Designing an antibody Fv against a bacterial DUF5619 domain-containing protein

The target is a bacterial DUF5619 domain-containing protein, possibly just one domain of it. However plausible they look, the structures and binding effects here are all predictions, not measurements.

Target sequence: MVMASNELLGFTGNHVRLTIDNPDLDLELATNMAKEKAEELSDDPMLLAWSNGKTGEYYPTADCGSSNKPPWLVFAESRGADIAININDGEYIFLYLAF

Starting heavy and light variable domains: VH: EVKLEESGGGLVQPGGSMKLSCAASGFTLKLVNADWVRQSPEKGLEWVAEIIYSYGPWAIHYAESVKGRFTVSRDDSKSSVYLQMNSLRAEDTGIYYCSGMLFAYWGQGTLVTVSA VL: QVVLTQSPGIMSASPGEKVTITCSASSSVSDFYWFQQKPGTSPKLWIYSLSQSASGVPARFRGSGSGTSYSLTISRMEAEDAATYYCQQGNENTGTFGGGTKLEIK

Numbering is sequential along each chain, not by an antibody scheme. Antibody residues are marked heavy or light; the rest belong to the target.

In the starting design, heavy N33 hydrogen-bonds to the backbone of R79, and heavy E50 forms a salt bridge with its side chain. CDR-H3 lies against hydrophobic M46, L97 and F99. Light Y48 and light S49 hydrogen-bond to the backbone of L47, while CDR-L1 and CDR-L2 gather around Y59, with CDR-L1 also reaching T61, A62 and F75. Each variant is built on the best design so far, the incumbent, and compared with it.

1. Light E92L replaces a CDR-L3 glutamate that has no lasting contact with the target. Predicted binding to the target is higher. The leucine rests against A62 and C64, while heavy N33 gains packing on R79 and heavy Y55 a hydrogen bond to E77. A nonpolar side chain probably suits this patch because it can be buried without the cost of desolvating a charge. This variant becomes the incumbent.

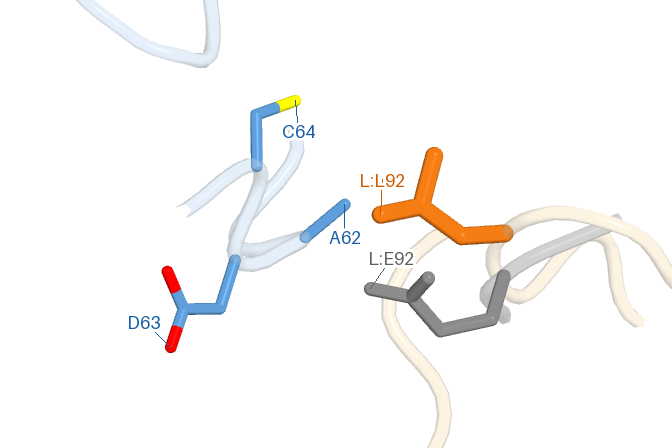
Light E92L beside target A62, D63 and C64, with the old side chain gray, the new one orange and the target's residues blue. Throughout, dashed lines are the polar contacts of just the one model drawn; a bond that most other predictions lack is treated as absent in the text.

2. Heavy Y55F comes with light S49T. The CDR-H2 tyrosine lies against K69 and hydrogen-bonds to E77; the CDR-L2 serine bonds to the L47 backbone and touches Y59. In simulations of the complex, this variant is predicted to bind less favorably than the incumbent. The threonine keeps the serine's contacts, but the phenylalanine, now against K69 and V74, has no hydroxyl to offer E77. That lost bond is the likelier cause, although the pairing leaves it unproven.

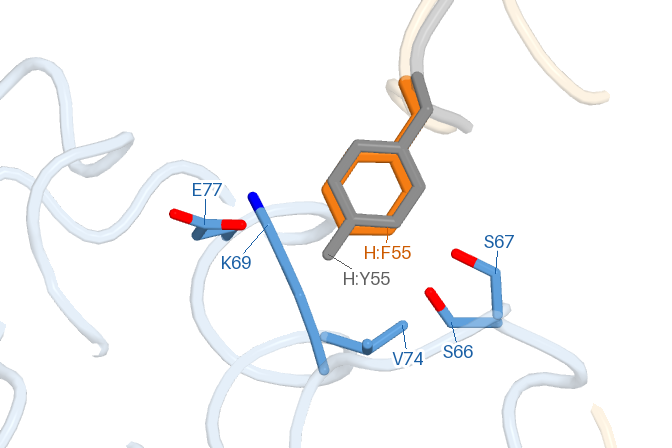
Heavy Y55F with target S66, S67, K69, V74 and E77.

3. Light L50Y puts an aromatic ring in place of the CDR-L2 leucine that sits against Y59. Put simply, it is predicted to make the antibody stick far less tightly. The model finds no reliable placement for the complex, so there are no new contacts to read. The space beside Y59 may be too tight for a long, rigid ring.

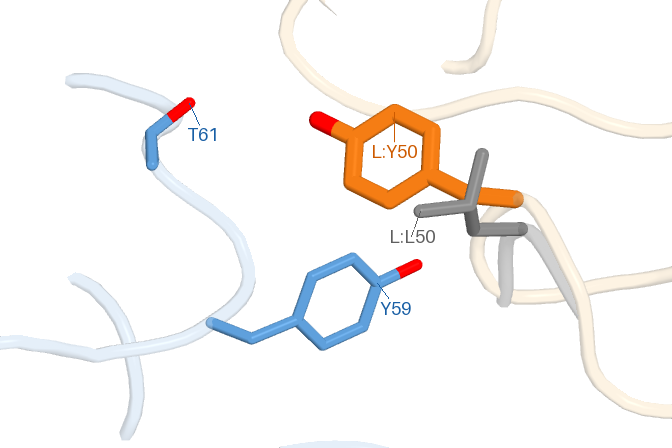
Light L50Y with target Y59 and T61.

4. Light F32Y and light L50R alter two neighbors of Y59: the CDR-L1 phenylalanine only grazes it, and the leucine leans on it. In this model, the pair appears to leave the antibody much worse at binding, and again no trustworthy pose emerges. Arginine brings length and charge to a nonpolar contact, which fits the idea of limited room, but the added hydroxyl at light 32 could also be responsible.

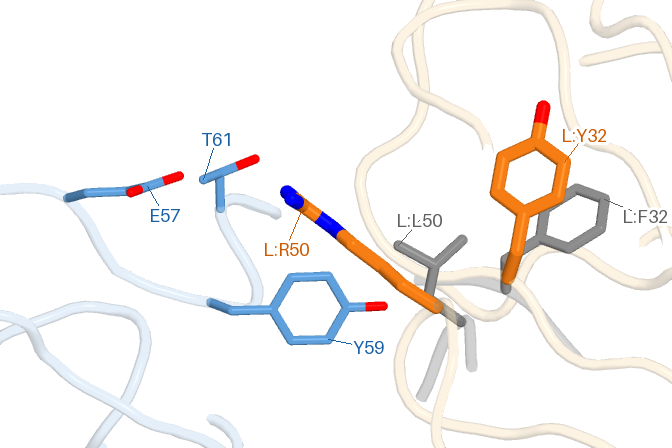
Light L50R and light F32Y with target E57, Y59 and T61.

5. Light S30A is paired with light Y48D. The serine touches T61 and A62; the framework tyrosine covers M46 and hydrogen-bonds to the L47 backbone. Our model suggests that these mutations severely hinder recognition of the target, leaving the binding geometry uncertain. Exchanging a large ring for a short, charged group beside methionine is the more drastic change and the natural suspect, though neither mutation is tested alone.

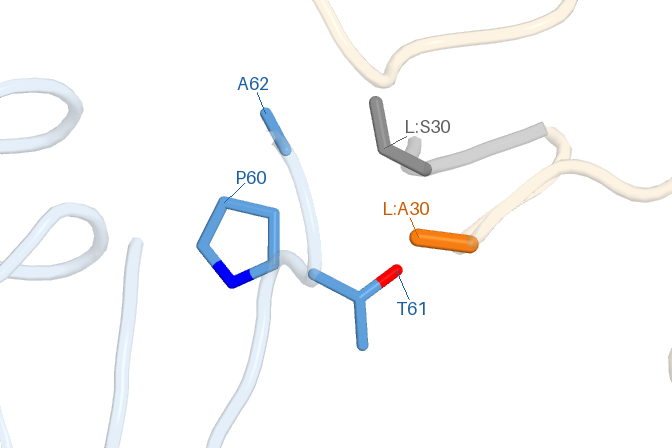
Light S30A, with the variant laid onto the earlier design's pose, near target P60, T61 and A62.

6. Heavy L102N changes a CDR-H3 leucine resting on M46, and light S30G removes the side chain that meets T61 and A62. This variant is predicted to bind more avidly than the incumbent. The asparagine contacts both M46 and L48, while the glycine just brushes the loop from Y59 to A62. Light V29 gains a backbone hydrogen bond to T61, and heavy N33 loses its bond to the R79 backbone. Glycine's flexibility may let CDR-L1 settle against the target, but the credit cannot be divided. Both mutations are carried forward.

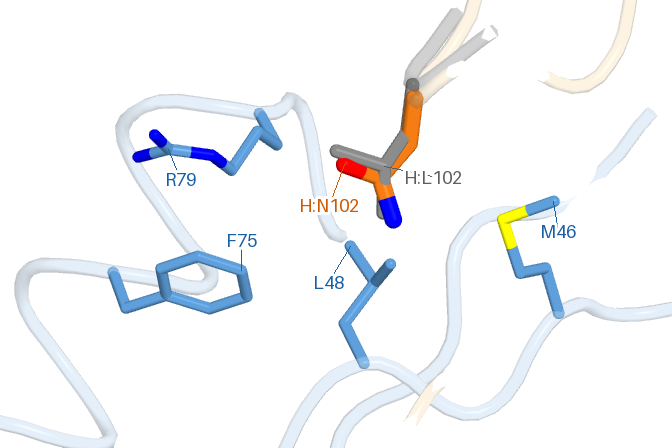
Heavy L102N with target M46, L48, F75 and R79.

7. Light D31V replaces the CDR-L1 aspartate lying against F75. Computed binding is lower. The valine touches P60 as well as F75, yet the hydrogen bonds from light V29 to T61 and from light Y48 to L47 disappear. Branching close to the backbone may shift the loop, costing more than the added nonpolar contact returns.

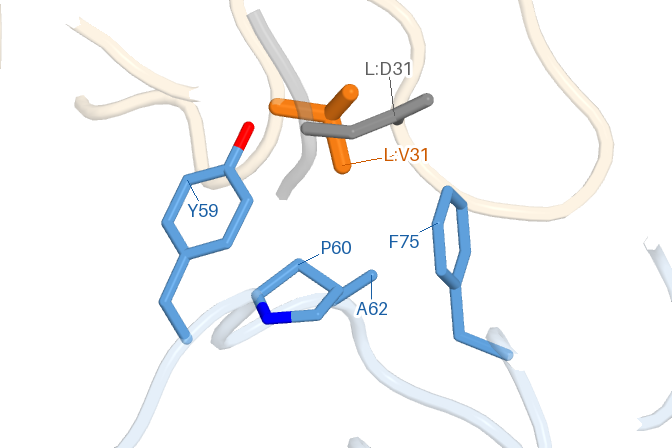
Light D31V with target Y59, P60, A62 and F75.

8. Heavy M101F accompanies light L50V. The CDR-H3 methionine lies on L97 and F99, and the leucine on Y59. Simulations predict that the variant binds less favorably than the incumbent. Both new residues keep the same partners, so the contacts do not explain the decline. Phenylalanine may be too bulky, or valine too short.

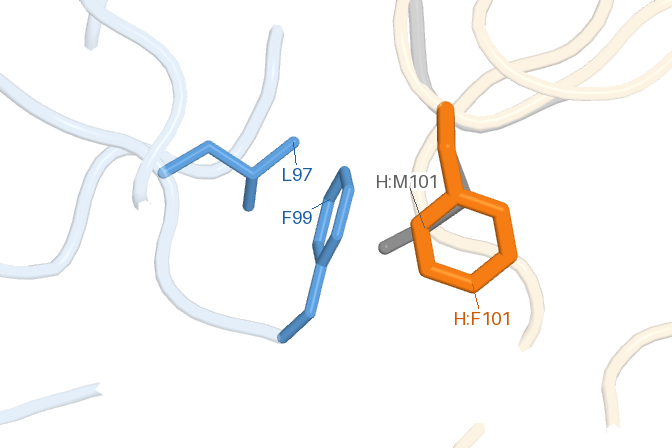
Heavy M101F with target L97 and F99.

9. Light F32W and light S55N change residues that each make a hydrogen bond: the phenylalanine through its backbone to Y59, the CDR-L2 serine to D44. The pair is predicted to make the antibody stick much less tightly. Tryptophan retains the backbone bond, but asparagine merely touches D44. Light D31 leaves F75 for Y59, and light L50 gains a backbone bond to Y59, while the light V29 bond to T61 and the packing of heavy I52 on R79 are lost. The larger ring may displace CDR-L1, and the missing D44 bond may add to the damage.

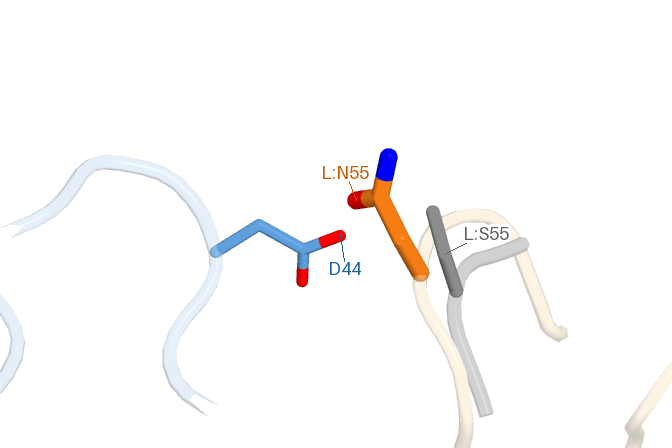
Light S55N with target D44.

10. Heavy Y53F removes a hydroxyl and light F32Y adds one. The CDR-H2 tyrosine rests on S78, with a hydrogen bond between their backbones; the phenylalanine's backbone bonds to Y59. In this model, the antibody appears far worse at binding, and no dependable complex results. Neither backbone bond directly needs the side chain, so the cause is unclear. Still, every variant that enlarges light F32 fares very poorly, which casts suspicion on that position without isolating it.

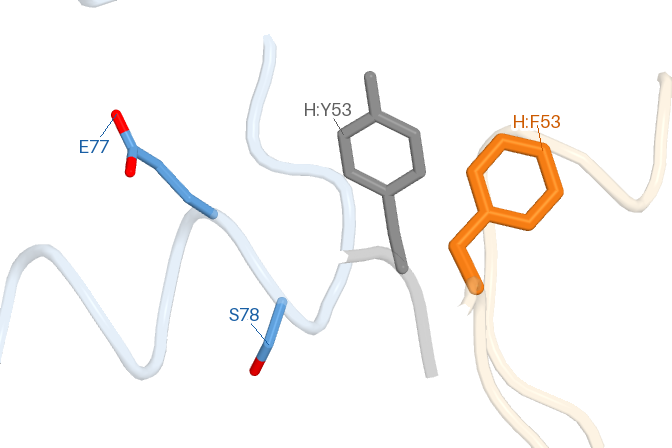
Heavy Y53F with target E77 and S78.

11. Light Y48F takes the hydroxyl from the tyrosine that lies on M46 and L47 and bonds to the L47 backbone. Our model suggests that this hinders recognition. The ring keeps its packing but the bond is gone, and heavy N33 regaining its bond to the R79 backbone does not compensate. This single mutation is good evidence that the hydroxyl itself contributes.

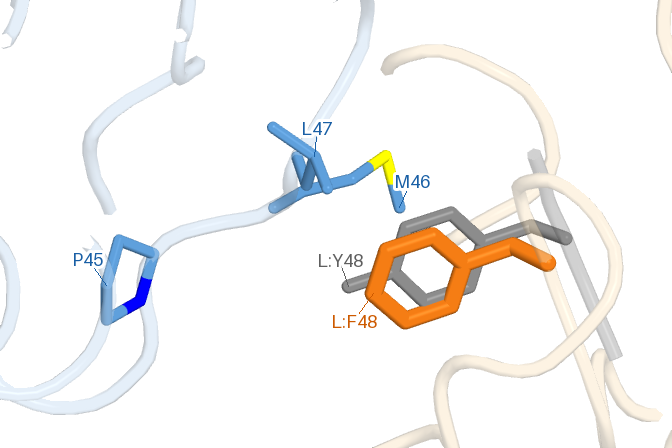
Light Y48F with target P45, M46 and L47.

12. Heavy M101S shortens the methionine resting on L97 and F99. The variant is expected to bind about as well as the incumbent. Serine makes only glancing contact with M46, L97 and F99, while light D31 gains packing on Y59 and light L50 a backbone bond to it. Either the methionine contributes little or these adjustments offset its loss. The incumbent stays.

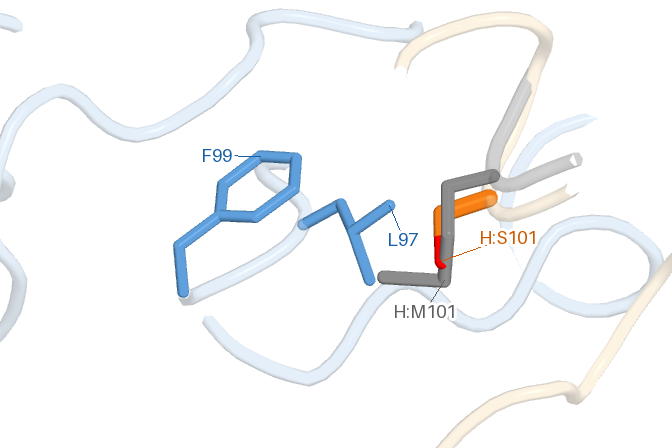
Heavy M101S with target L97 and F99.

13. Light D31Y and light L50I change the aspartate against F75 and the leucine against Y59. For this pair, modelled binding is higher. Each new residue keeps its predecessor's partner, so any explanation is tentative. Tyrosine offers F75 an aromatic surface without valine's branching near the backbone, and isoleucine reshapes the Y59 contact while keeping leucine's size. Either or both may help, and both enter the incumbent.

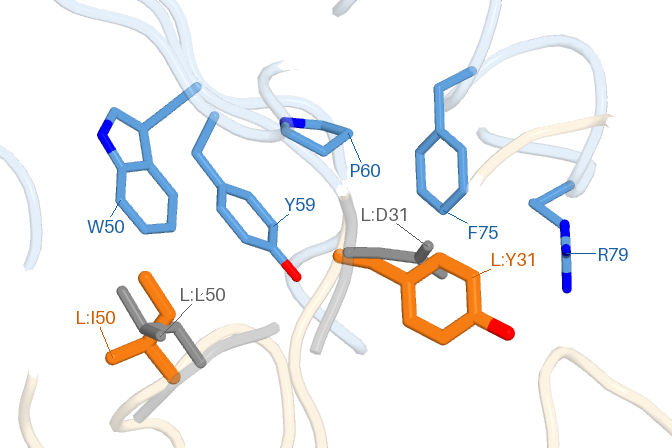
Light D31Y and light L50I with target W50, Y59, P60, F75 and R79.

14. Heavy Y105D replaces the CDR-H3 tyrosine lying against F99. In simulations, this variant is predicted to bind less favorably than the incumbent. The aspartate makes no persistent target contact; heavy N33 also loses its packing on R79, and light Y48 its bond to L47. A short carboxylate presumably cannot cover F99 as a ring does.

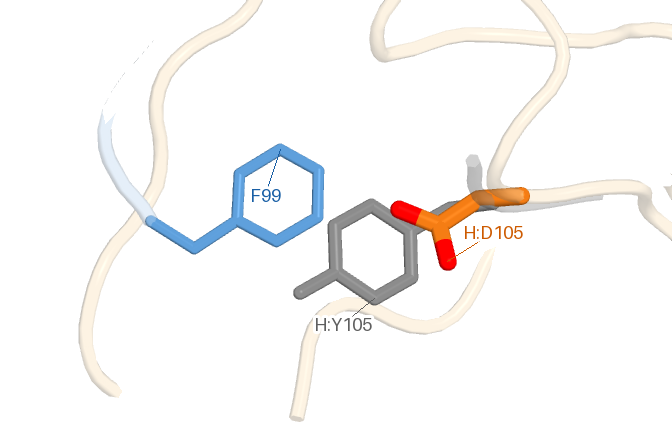
Heavy Y105D with target F99.

15. Heavy M101V returns to the methionine on L97 and F99. Put simply, the antibody is predicted to stick about as tightly as before. Valine only skims M46 and L97. Heavy N102 gains a bond to the R79 backbone and light I50 reaches W50, while heavy N33 loses packing on R79 and heavy Y53 lets go of S78. As with serine, a smaller residue seems tolerable here, but the methionine is kept.

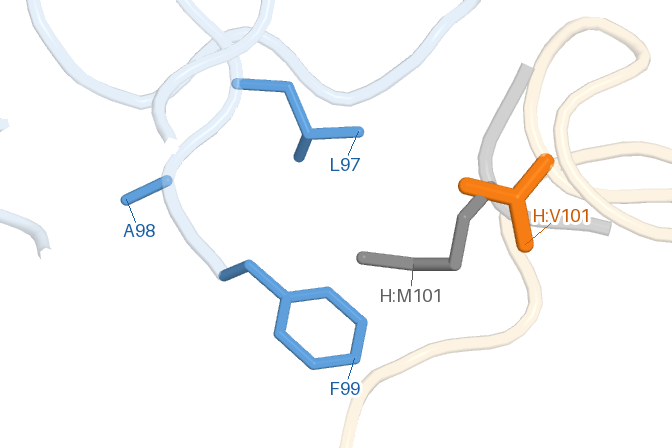
Heavy M101V with target L97, A98 and F99.

The best design overall is variant 13, carrying heavy L102N and light S30G, D31Y, L50I and E92L. It is predicted to bind far better than the start, with a confidently modelled interface. In that model, light L92 has joined light Y31 against F75, and heavy N102 also hydrogen-bonds to R79.

Final sequences: VH: EVKLEESGGGLVQPGGSMKLSCAASGFTLKLVNADWVRQSPEKGLEWVAEIIYSYGPWAIHYAESVKGRFTVSRDDSKSSVYLQMNSLRAEDTGIYYCSGMNFAYWGQGTLVTVSA VL: QVVLTQSPGIMSASPGEKVTITCSASSSVGYFYWFQQKPGTSPKLWIYSISQSASGVPARFRGSGSGTSYSLTISRMEAEDAATYYCQQGNLNTGTFGGGTKLEIK

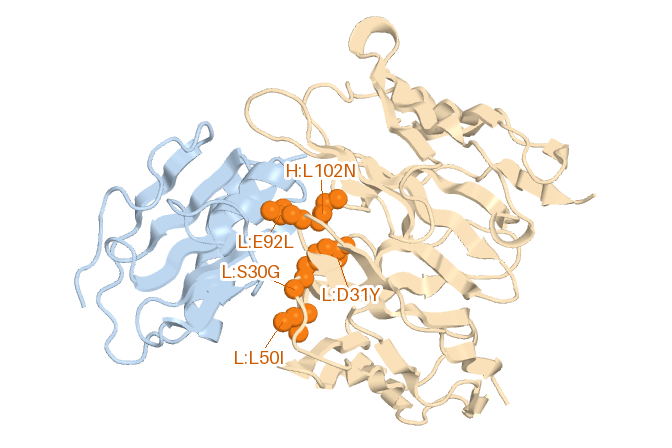
The whole final complex, with the target pale blue, the antibody pale orange and the side chains that differ from the start as orange spheres.

For this target, the predictions favor nonpolar packing held in place by hydrogen bonds. They support tyrosine at light 48 for M46 and the L47 backbone, a ring at heavy 105 for F99, and leucine rather than glutamate at light 92. Paired mutations give more tentative support to tyrosine at light 31 for F75, leucine or isoleucine at light 50 for Y59, tyrosine at heavy 55 for E77, serine at light 55 for D44, and glycine at light 30 together with asparagine at heavy 102. The heavy E50 salt bridge to R79 is present in both the starting and final designs but goes untested, and heavy 101 tolerates smaller residues. The predictions argue against long or bulky side chains at light 50, valine at light 31, aspartate in place of the tyrosines at heavy 105 or light 48 and, less certainly, anything larger than phenylalanine at light 32.